Side-chain recognition in a nanobody designed against a branching enzyme

The target was the 1,4-alpha-glucan branching enzyme from Bacteroidota, possibly a single domain of it.

Target sequence: METSKQTSNHQQIKQWAEERNGVPTRIKGTGNSTSDGVLRIHFPEHSNADDFEEISWDDFFETFDDKNLNFLYQDEKEDGETSTFHKFVNKD

Starting nanobody, numbered sequentially along the chain: QVQLQESGGGLVQAGGSLRLSCAASGSVSRMVVVDWDRQAPGKQRELVATILGSGNTNYADSVKGRFTISRDNAKNTVYLQMNSLKPEDTAVYYCNAFIRLRSGDAYEYWGQGTQVTVSS

Co-folded model of the target and the binder:
Amino acid sequence: METSKQTSNHQQIKQWAEERNGVPTRIKGTGNSTSDGVLRIHFPEHSNADDFEEISWDDFFETFDDKNLNFLYQDEKEDGETSTFHKFVNKD
Amino acid sequence: QVQLQESGGGLVQAGGSLRLSCAASGSVSRMVVVDWDRQAPGKQRELVATILGSGNTNYADSVKGRFTISRDNAKNTVYLQMNSLKPEDTAVYYCNAFIRLRSGDAYEYWGQGTQVTVSS
Repeated sequence: METSKQTSNHQQIKQWAEERNGVPTRIKGTGNSTSDGVLRIHFPEHSNADDFEEISWDDFFETFDDKNLNFLYQDEKEDGETSTFHKFVNKD
Repeated sequence: QVQLQESGGGLVQAGGSLRLSCAASGSVSRMVVVDWDRQAPGKQRELVATILGSGNTNYADSVKGRFTISRDNAKNTVYLQMNSLKPEDTAVYYCNAFIRLRSGDAYEYWGQGTQVTVSS
């Protein structure tokens, strides 16, 4: 019934995030290099940034591609408000 | 190798409490970041709570003050304590976690979900 969208398109992901004031990050302490780690799009309005290291979109997408991820996301919540729900899933 | 399993769901009357568990098994070093999501029939999946490696937590507005996420690193388990339950909390609850393996690598893992039903 309810379905999330998936994409691997970098521009779609970037546009989705920036429309929501999201910034590309990785979670501190999860990587061994600049192109590694656990990716998150961080929304400063919803939580503090202490656990997140902001990285460039180039570094974000390098990791995204290297880990063979898809971006699972929703545009709107049930009430029609903008959604920030997203997950990174393996392509298989 | 590594599996993530939710448990603790069930049927409870409004105003009641449940504690959900999200346990990692296998070659686990630690659970680094854990999200609890939920999805009711016919509804979109929504984030309920997150616990980060620092211990910092974040909650959806709809559950703030009623739900508490916590972690037991010795058991590789994260809990969601749900108090003052309402019928609108009825959903399948899912955990997903970034888990650091003993090899040093970290991957995201997903549970299969546990049903919570809150009757009026």

All structures and binding effects described here came from prediction, and none from measurement.

The p.Asn56Asp variant was predicted to bind far less tightly than the starting design, the first incumbent. Asn56, in the binder's CDR2, had hydrogen-bonded to target Asp51, whereas the variant could not be placed reliably. Aspartate lacks the amide's hydrogen-bond donor and presumably set one negative charge against another.

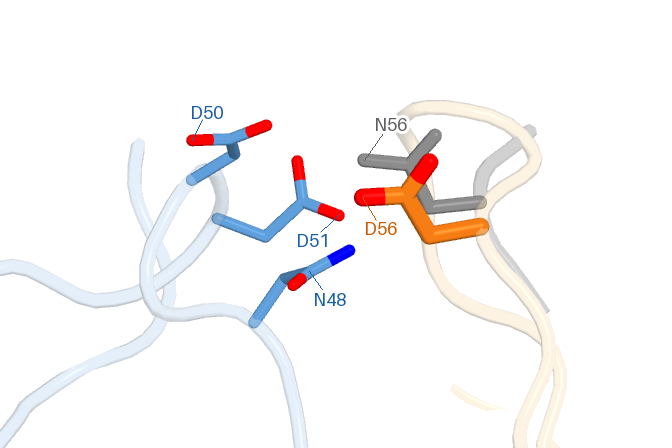
The p.Asn56Asp replacement near target Asn48, Asp50 and Asp51, with the old side chain gray, the new one orange and target residues blue. Throughout, dashed lines are the polar contacts of just the one model drawn; the text goes by what most predictions agree on, which may be fewer bonds.

For predicted binding, p.Leu52Arg + p.Arg100Leu + p.Glu108Leu was severely detrimental. Binder Leu52 in CDR2 had rested against target Asp51 and Phe52. In CDR3, Arg100 had hydrogen-bonded to the backbone of target Gly29, and Glu108 had grazed target Phe88. No dependable complex emerged, and the loss could not be assigned to any one replacement.

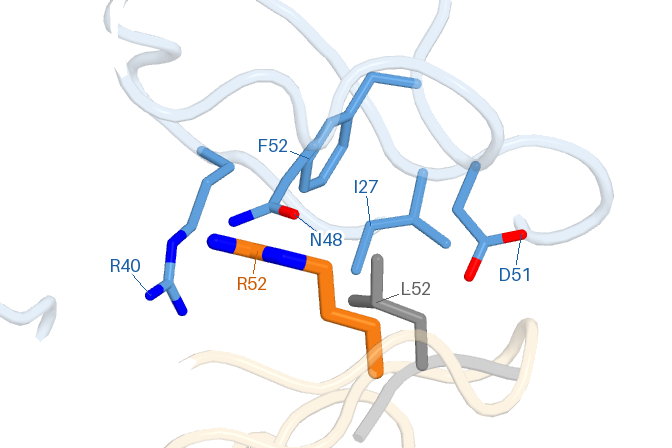
The p.Leu52Arg replacement near target Ile27, Arg40, Asp51 and Phe52.

The p.Asn96Val replacement lowered predicted affinity. Asn96, in the binder's CDR3, had hydrogen-bonded to target Lys87, while valine made no lasting contact. A hydrocarbon side chain cannot accept a hydrogen bond from lysine, which probably explained the decline.

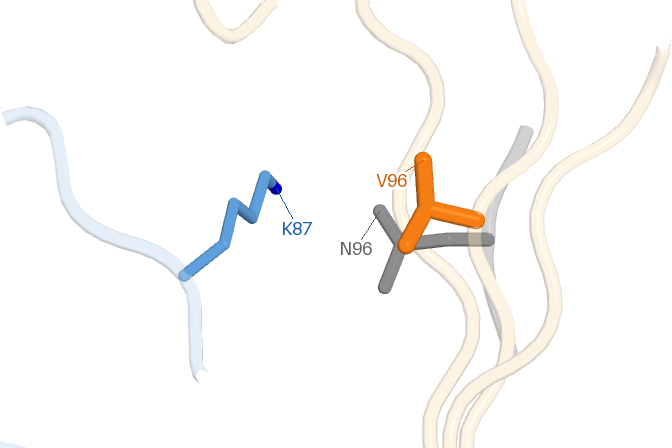
The p.Asn96Val replacement beside target Lys87.

In modelled binding, p.Asn58Gly made the binder far inferior to the incumbent. Asn58 of CDR2 had only brushed target His46 and Ser47, yet the variant had no reliable placement. Such slight contacts did not explain the loss, although glycine may have loosened the binder's backbone.

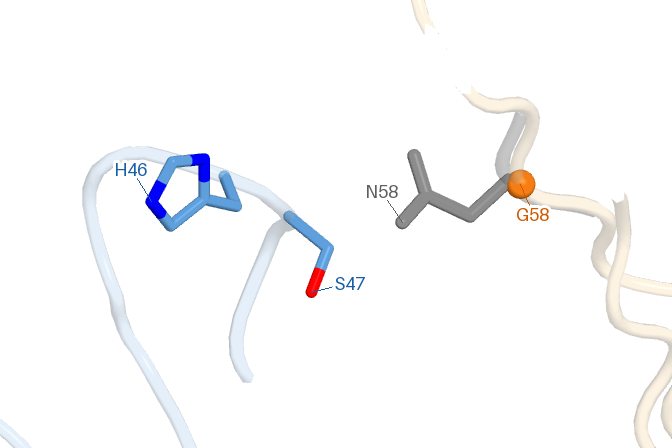
The p.Asn58Gly variant laid onto the earlier pose, near target His46 and Ser47.

The combination p.Asp35Arg + p.Asn58Met + p.Glu108Ser was predicted to weaken binding greatly. Asp35, in the binder's CDR1, had formed salt bridges with target Arg40 and Lys87, while the other replaced residues had scarcely reached the target. The variant's pose was uncertain. Charge reversal facing these basic residues was the likeliest cause, though it was not tested alone.

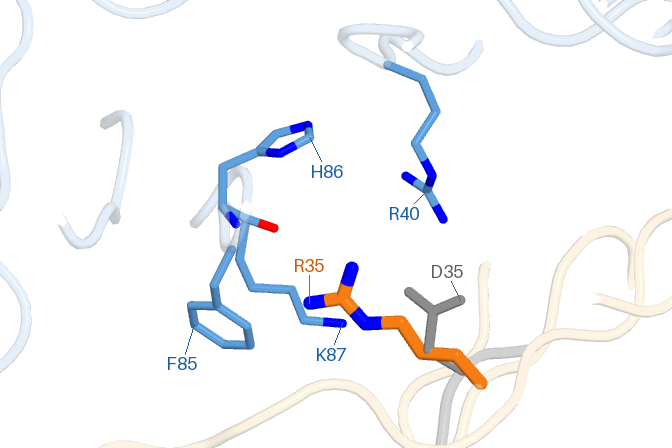
The p.Asp35Arg replacement laid onto the earlier pose, near target Arg40, Phe85 and Lys87.

On its own, p.Asp35Asn sharply weakened computed binding. Again no credible pose replaced the one with salt bridges to target Arg40 and Lys87. Since asparagine nearly matches aspartate in shape, the negative charge itself appeared to be what this position needed.

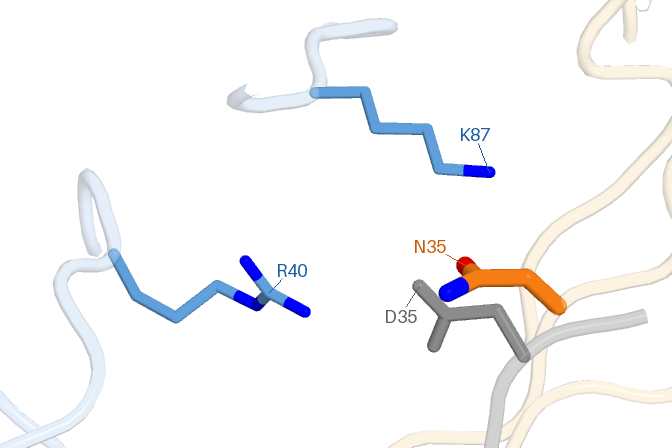
The p.Asp35Asn replacement beside target Arg40 and Lys87.

The p.Leu52His + p.Asn96Ala + p.Arg100Lys variant was expected to bind less tightly than the incumbent. It altered the side chains that had met target Asp51 and Phe52, Lys87, and the Gly29 backbone, respectively, and its position on the target was unresolved. Alanine, like valine, could not hydrogen-bond to Lys87, but the other replacements may also have contributed.

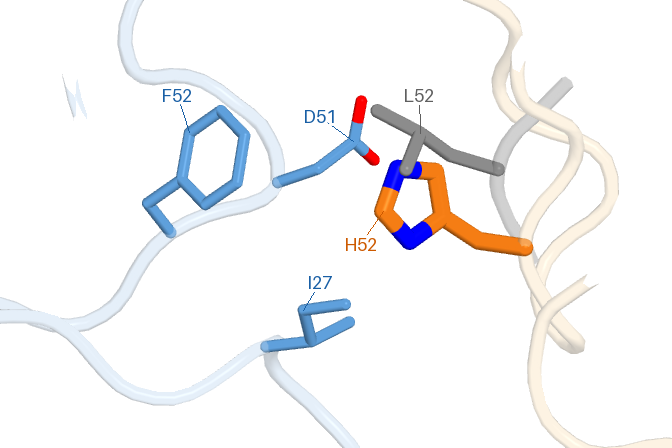
The p.Leu52His replacement near target Ile27, Asp51 and Phe52.

As far as predicted binding went, p.Phe98Asn was beneficial, and this variant became the incumbent. Both side chains at this CDR3 position lay against target Val38. The gains appeared elsewhere, as binder Val32 reached target Val38, binder Asp37 met target Phe85, and binder Leu52 met target Ile27. The smaller residue may have let the surrounding surfaces settle together.

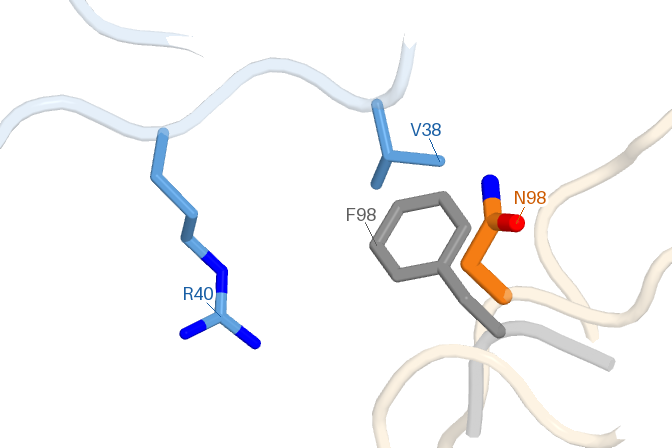
The p.Phe98Asn replacement near target Val38 and Arg40.

The p.Val32Leu replacement left predicted affinity essentially unchanged and was not kept. Leucine at this CDR1 position preserved valine's contact with target Val38 and extended to Thr30. The extra reach evidently added little.

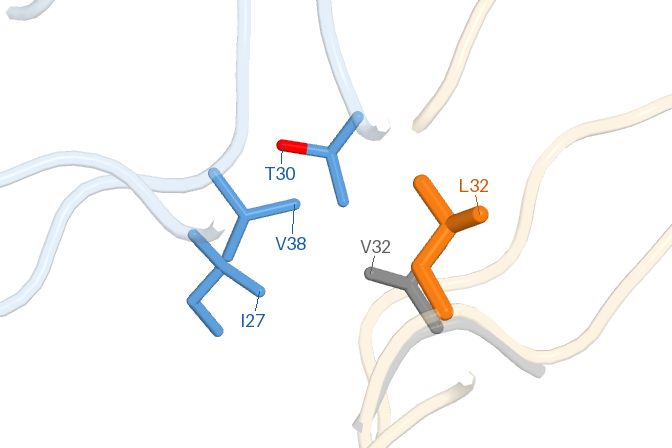
The p.Val32Leu replacement near target Ile27, Thr30 and Val38.

In modelled binding, p.Leu52Phe + p.Tyr107Phe + p.Glu108Asp put the binder about on par with the incumbent, which stayed. The new ring at binder position 52 added target Phe52 to the Ile27 and Asp51 contacts. In CDR3, Phe107 lost tyrosine's faint touch on target Asn90, while Asp108 only skimmed target Phe88 and gave up a backbone hydrogen bond to Asn90. Binder Val32, Gln44 and Asn96 also lost contacts, so gains and losses may have cancelled.

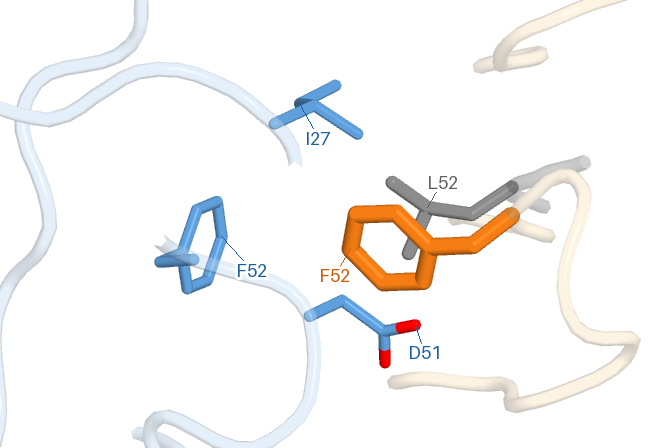
The p.Leu52Phe replacement near target Ile27, Asp51 and Phe52.

The combination p.Asn58Tyr + p.Arg100Lys + p.Tyr107Arg was predicted to leave binding much the same and was set aside. Binder Tyr58 leaned on target Ser47 and hydrogen-bonded to Asp51, and binder Arg107 formed a salt bridge with target Asp92. Lys100, however, lost arginine's hydrogen bond to the target backbone, by then at Thr30. This loss possibly offset the new polar contacts.

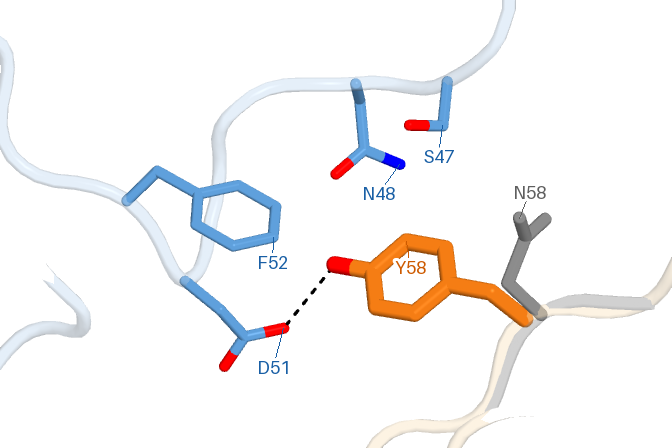
The p.Asn58Tyr replacement near target Ser47, Asp51 and Phe52.

Together, p.Ala106Leu + p.Tyr107Leu + p.Glu108Phe improved computed binding, and all three entered the incumbent. In the binder's CDR3, Leu106 covered target Gly37 and Val38, where alanine had made no lasting contact, and Leu107 settled against target Asn90. Phe108 lay on target Lys87 and Val89, where glutamate had lain on Phe88, and kept the backbone hydrogen bond to Asn90. Nearby, binder Val32 moved from target Val38 to Thr30 as binder Val33 picked up Val38, while binder Gln44 lost a hydrogen bond to the target Glu78 backbone. Broader nonpolar burial plausibly drove the gain, but the credit belonged to the set.

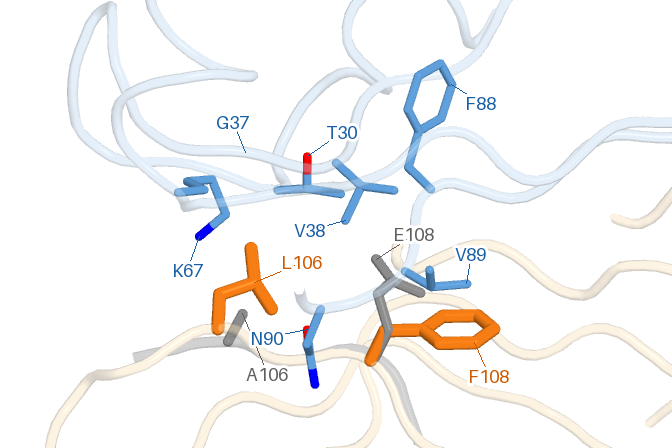
The p.Glu108Phe and p.Ala106Leu replacements near target Gly37, Val38, Phe88, Val89 and Asn90.

The p.Leu52Ile variant was predicted to bind about as tightly as the incumbent and was not adopted. Isoleucine met target Ile27 and Asp51 just as leucine had, suggesting that the site was indifferent to where the side chain branched.

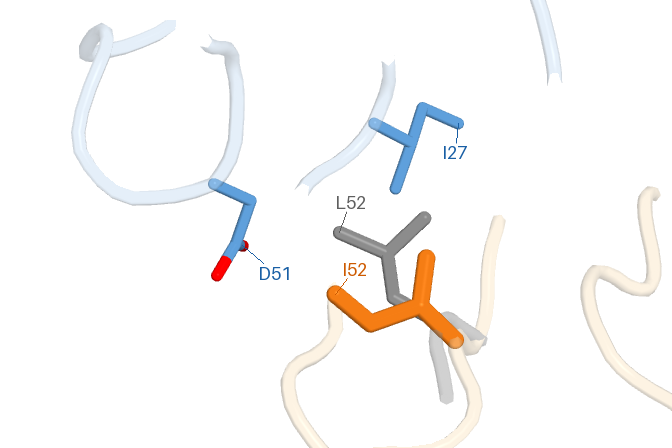
The p.Leu52Ile replacement beside target Ile27 and Asp51.

For predicted binding, p.Asp35Thr + p.Asn98Leu + p.Phe108Tyr was highly detrimental. The replaced residues had supplied the salt bridges to target Arg40 and Lys87, a contact with Val38, and the ring against Lys87 and Val89. The variant found no trustworthy pose. Given the result with p.Asp35Asn, losing the charge could have sufficed, so little could be concluded about the other replacements.

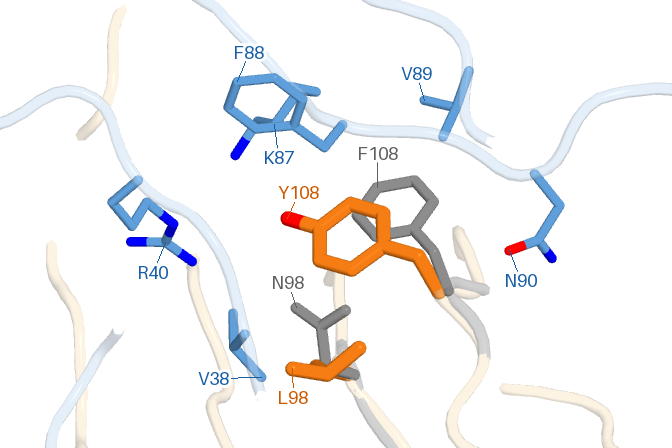
The p.Phe108Tyr and p.Asn98Leu replacements laid onto the earlier pose, near target Val38, Arg40, Lys87 and Val89.

The p.Asn58Leu replacement raised predicted affinity and was carried forward. Asparagine had hardly reached target Ser47, whereas leucine nestled against target Phe52. An aliphatic side chain suits an aromatic face, and this contact probably supplied the gain. Glycine had offered no side chain here, and the effects of methionine and tyrosine had been masked by accompanying replacements.

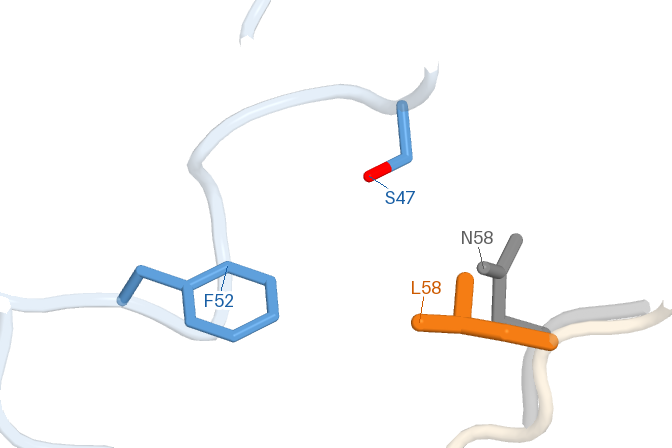
The p.Asn58Leu replacement near target Ser47 and Phe52.

In modelled binding, p.Leu52Met left the binder roughly level with the incumbent, and leucine was retained. Methionine touched the same target residues, Ile27 and Asp51, consistent with a site that accepted several nonpolar shapes.

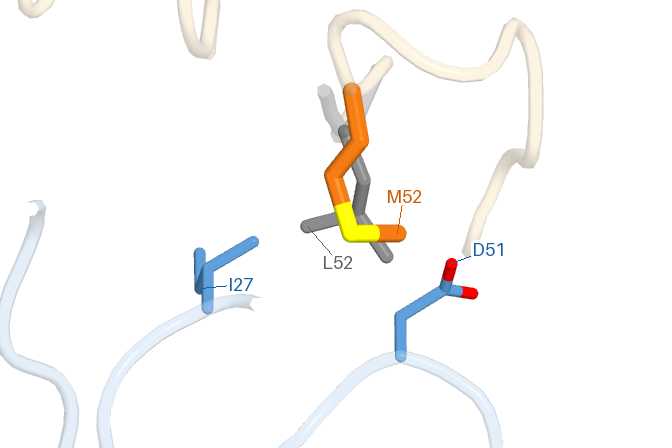
The p.Leu52Met replacement beside target Ile27 and Asp51.

The p.Ile99Val replacement was predicted to make little difference to binding and was not kept. Neither side chain at this CDR3 position made persistent contact with the target, so the missing methyl group presumably cost the interface nothing.

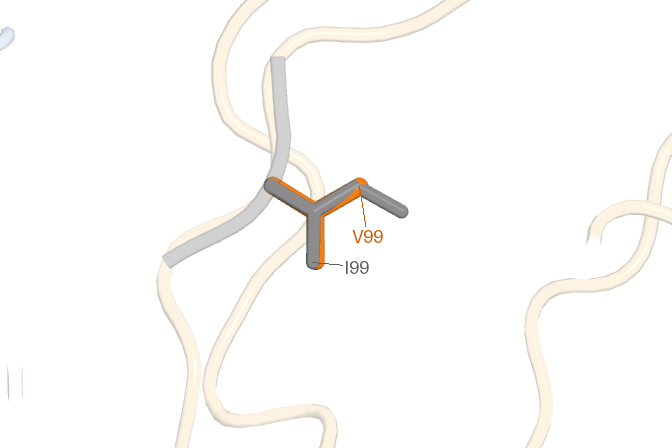
The p.Ile99Val replacement, with no target residue close enough to be drawn.

The best design overall carried p.Asn58Leu + p.Phe98Asn + p.Ala106Leu + p.Tyr107Leu + p.Glu108Phe. It was predicted to bind far better than the starting nanobody, with a confidently modelled interface.

Final sequence: QVQLQESGGGLVQAGGSLRLSCAASGSVSRMVVVDWDRQAPGKQRELVATILGSGNTLYADSVKGRFTISRDNAKNTVYLQMNSLKPEDTAVYYCNANIRLRSGDLLFYWGQGTQVTVSS

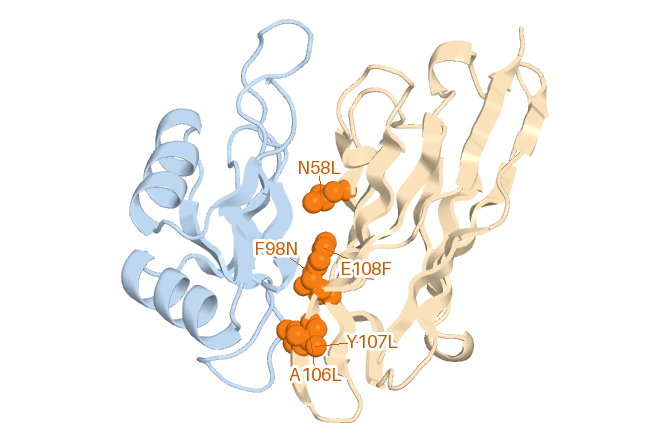
The whole final complex, with the target pale blue, the binder pale orange and side chains that differ from the start as orange spheres.

The predictions favored a binder that answered the target's charges precisely. Target Arg40 and Lys87 called for a carboxylate at binder position 35, with binder Asp37 and the amide of Asn96 also engaging Lys87. Target Asp51 suited neutral hydrogen-bond donors, as in binder Ser54 and Asn56. Binder Arg100 reached target Asp36 and the Thr30 backbone, though it was never varied alone. Framework residues Lys43, Gln44, Arg45 and Trp110 also contacted the target but went untested.

Around these polar contacts, the predictions favored nonpolar cover: leucine at binder position 58 against target Phe52, and Leu106, Leu107 and Phe108 as a group along target Gly37, Val38, Lys87, Val89 and Asn90. At binder position 98, asparagine was preferred to the bulkier phenylalanine, while position 52 accepted leucine, isoleucine or methionine. The changes to avoid were loss of the negative charge at binder position 35, an acid at 56, glycine at 58 and a side chain unable to hydrogen-bond at 96.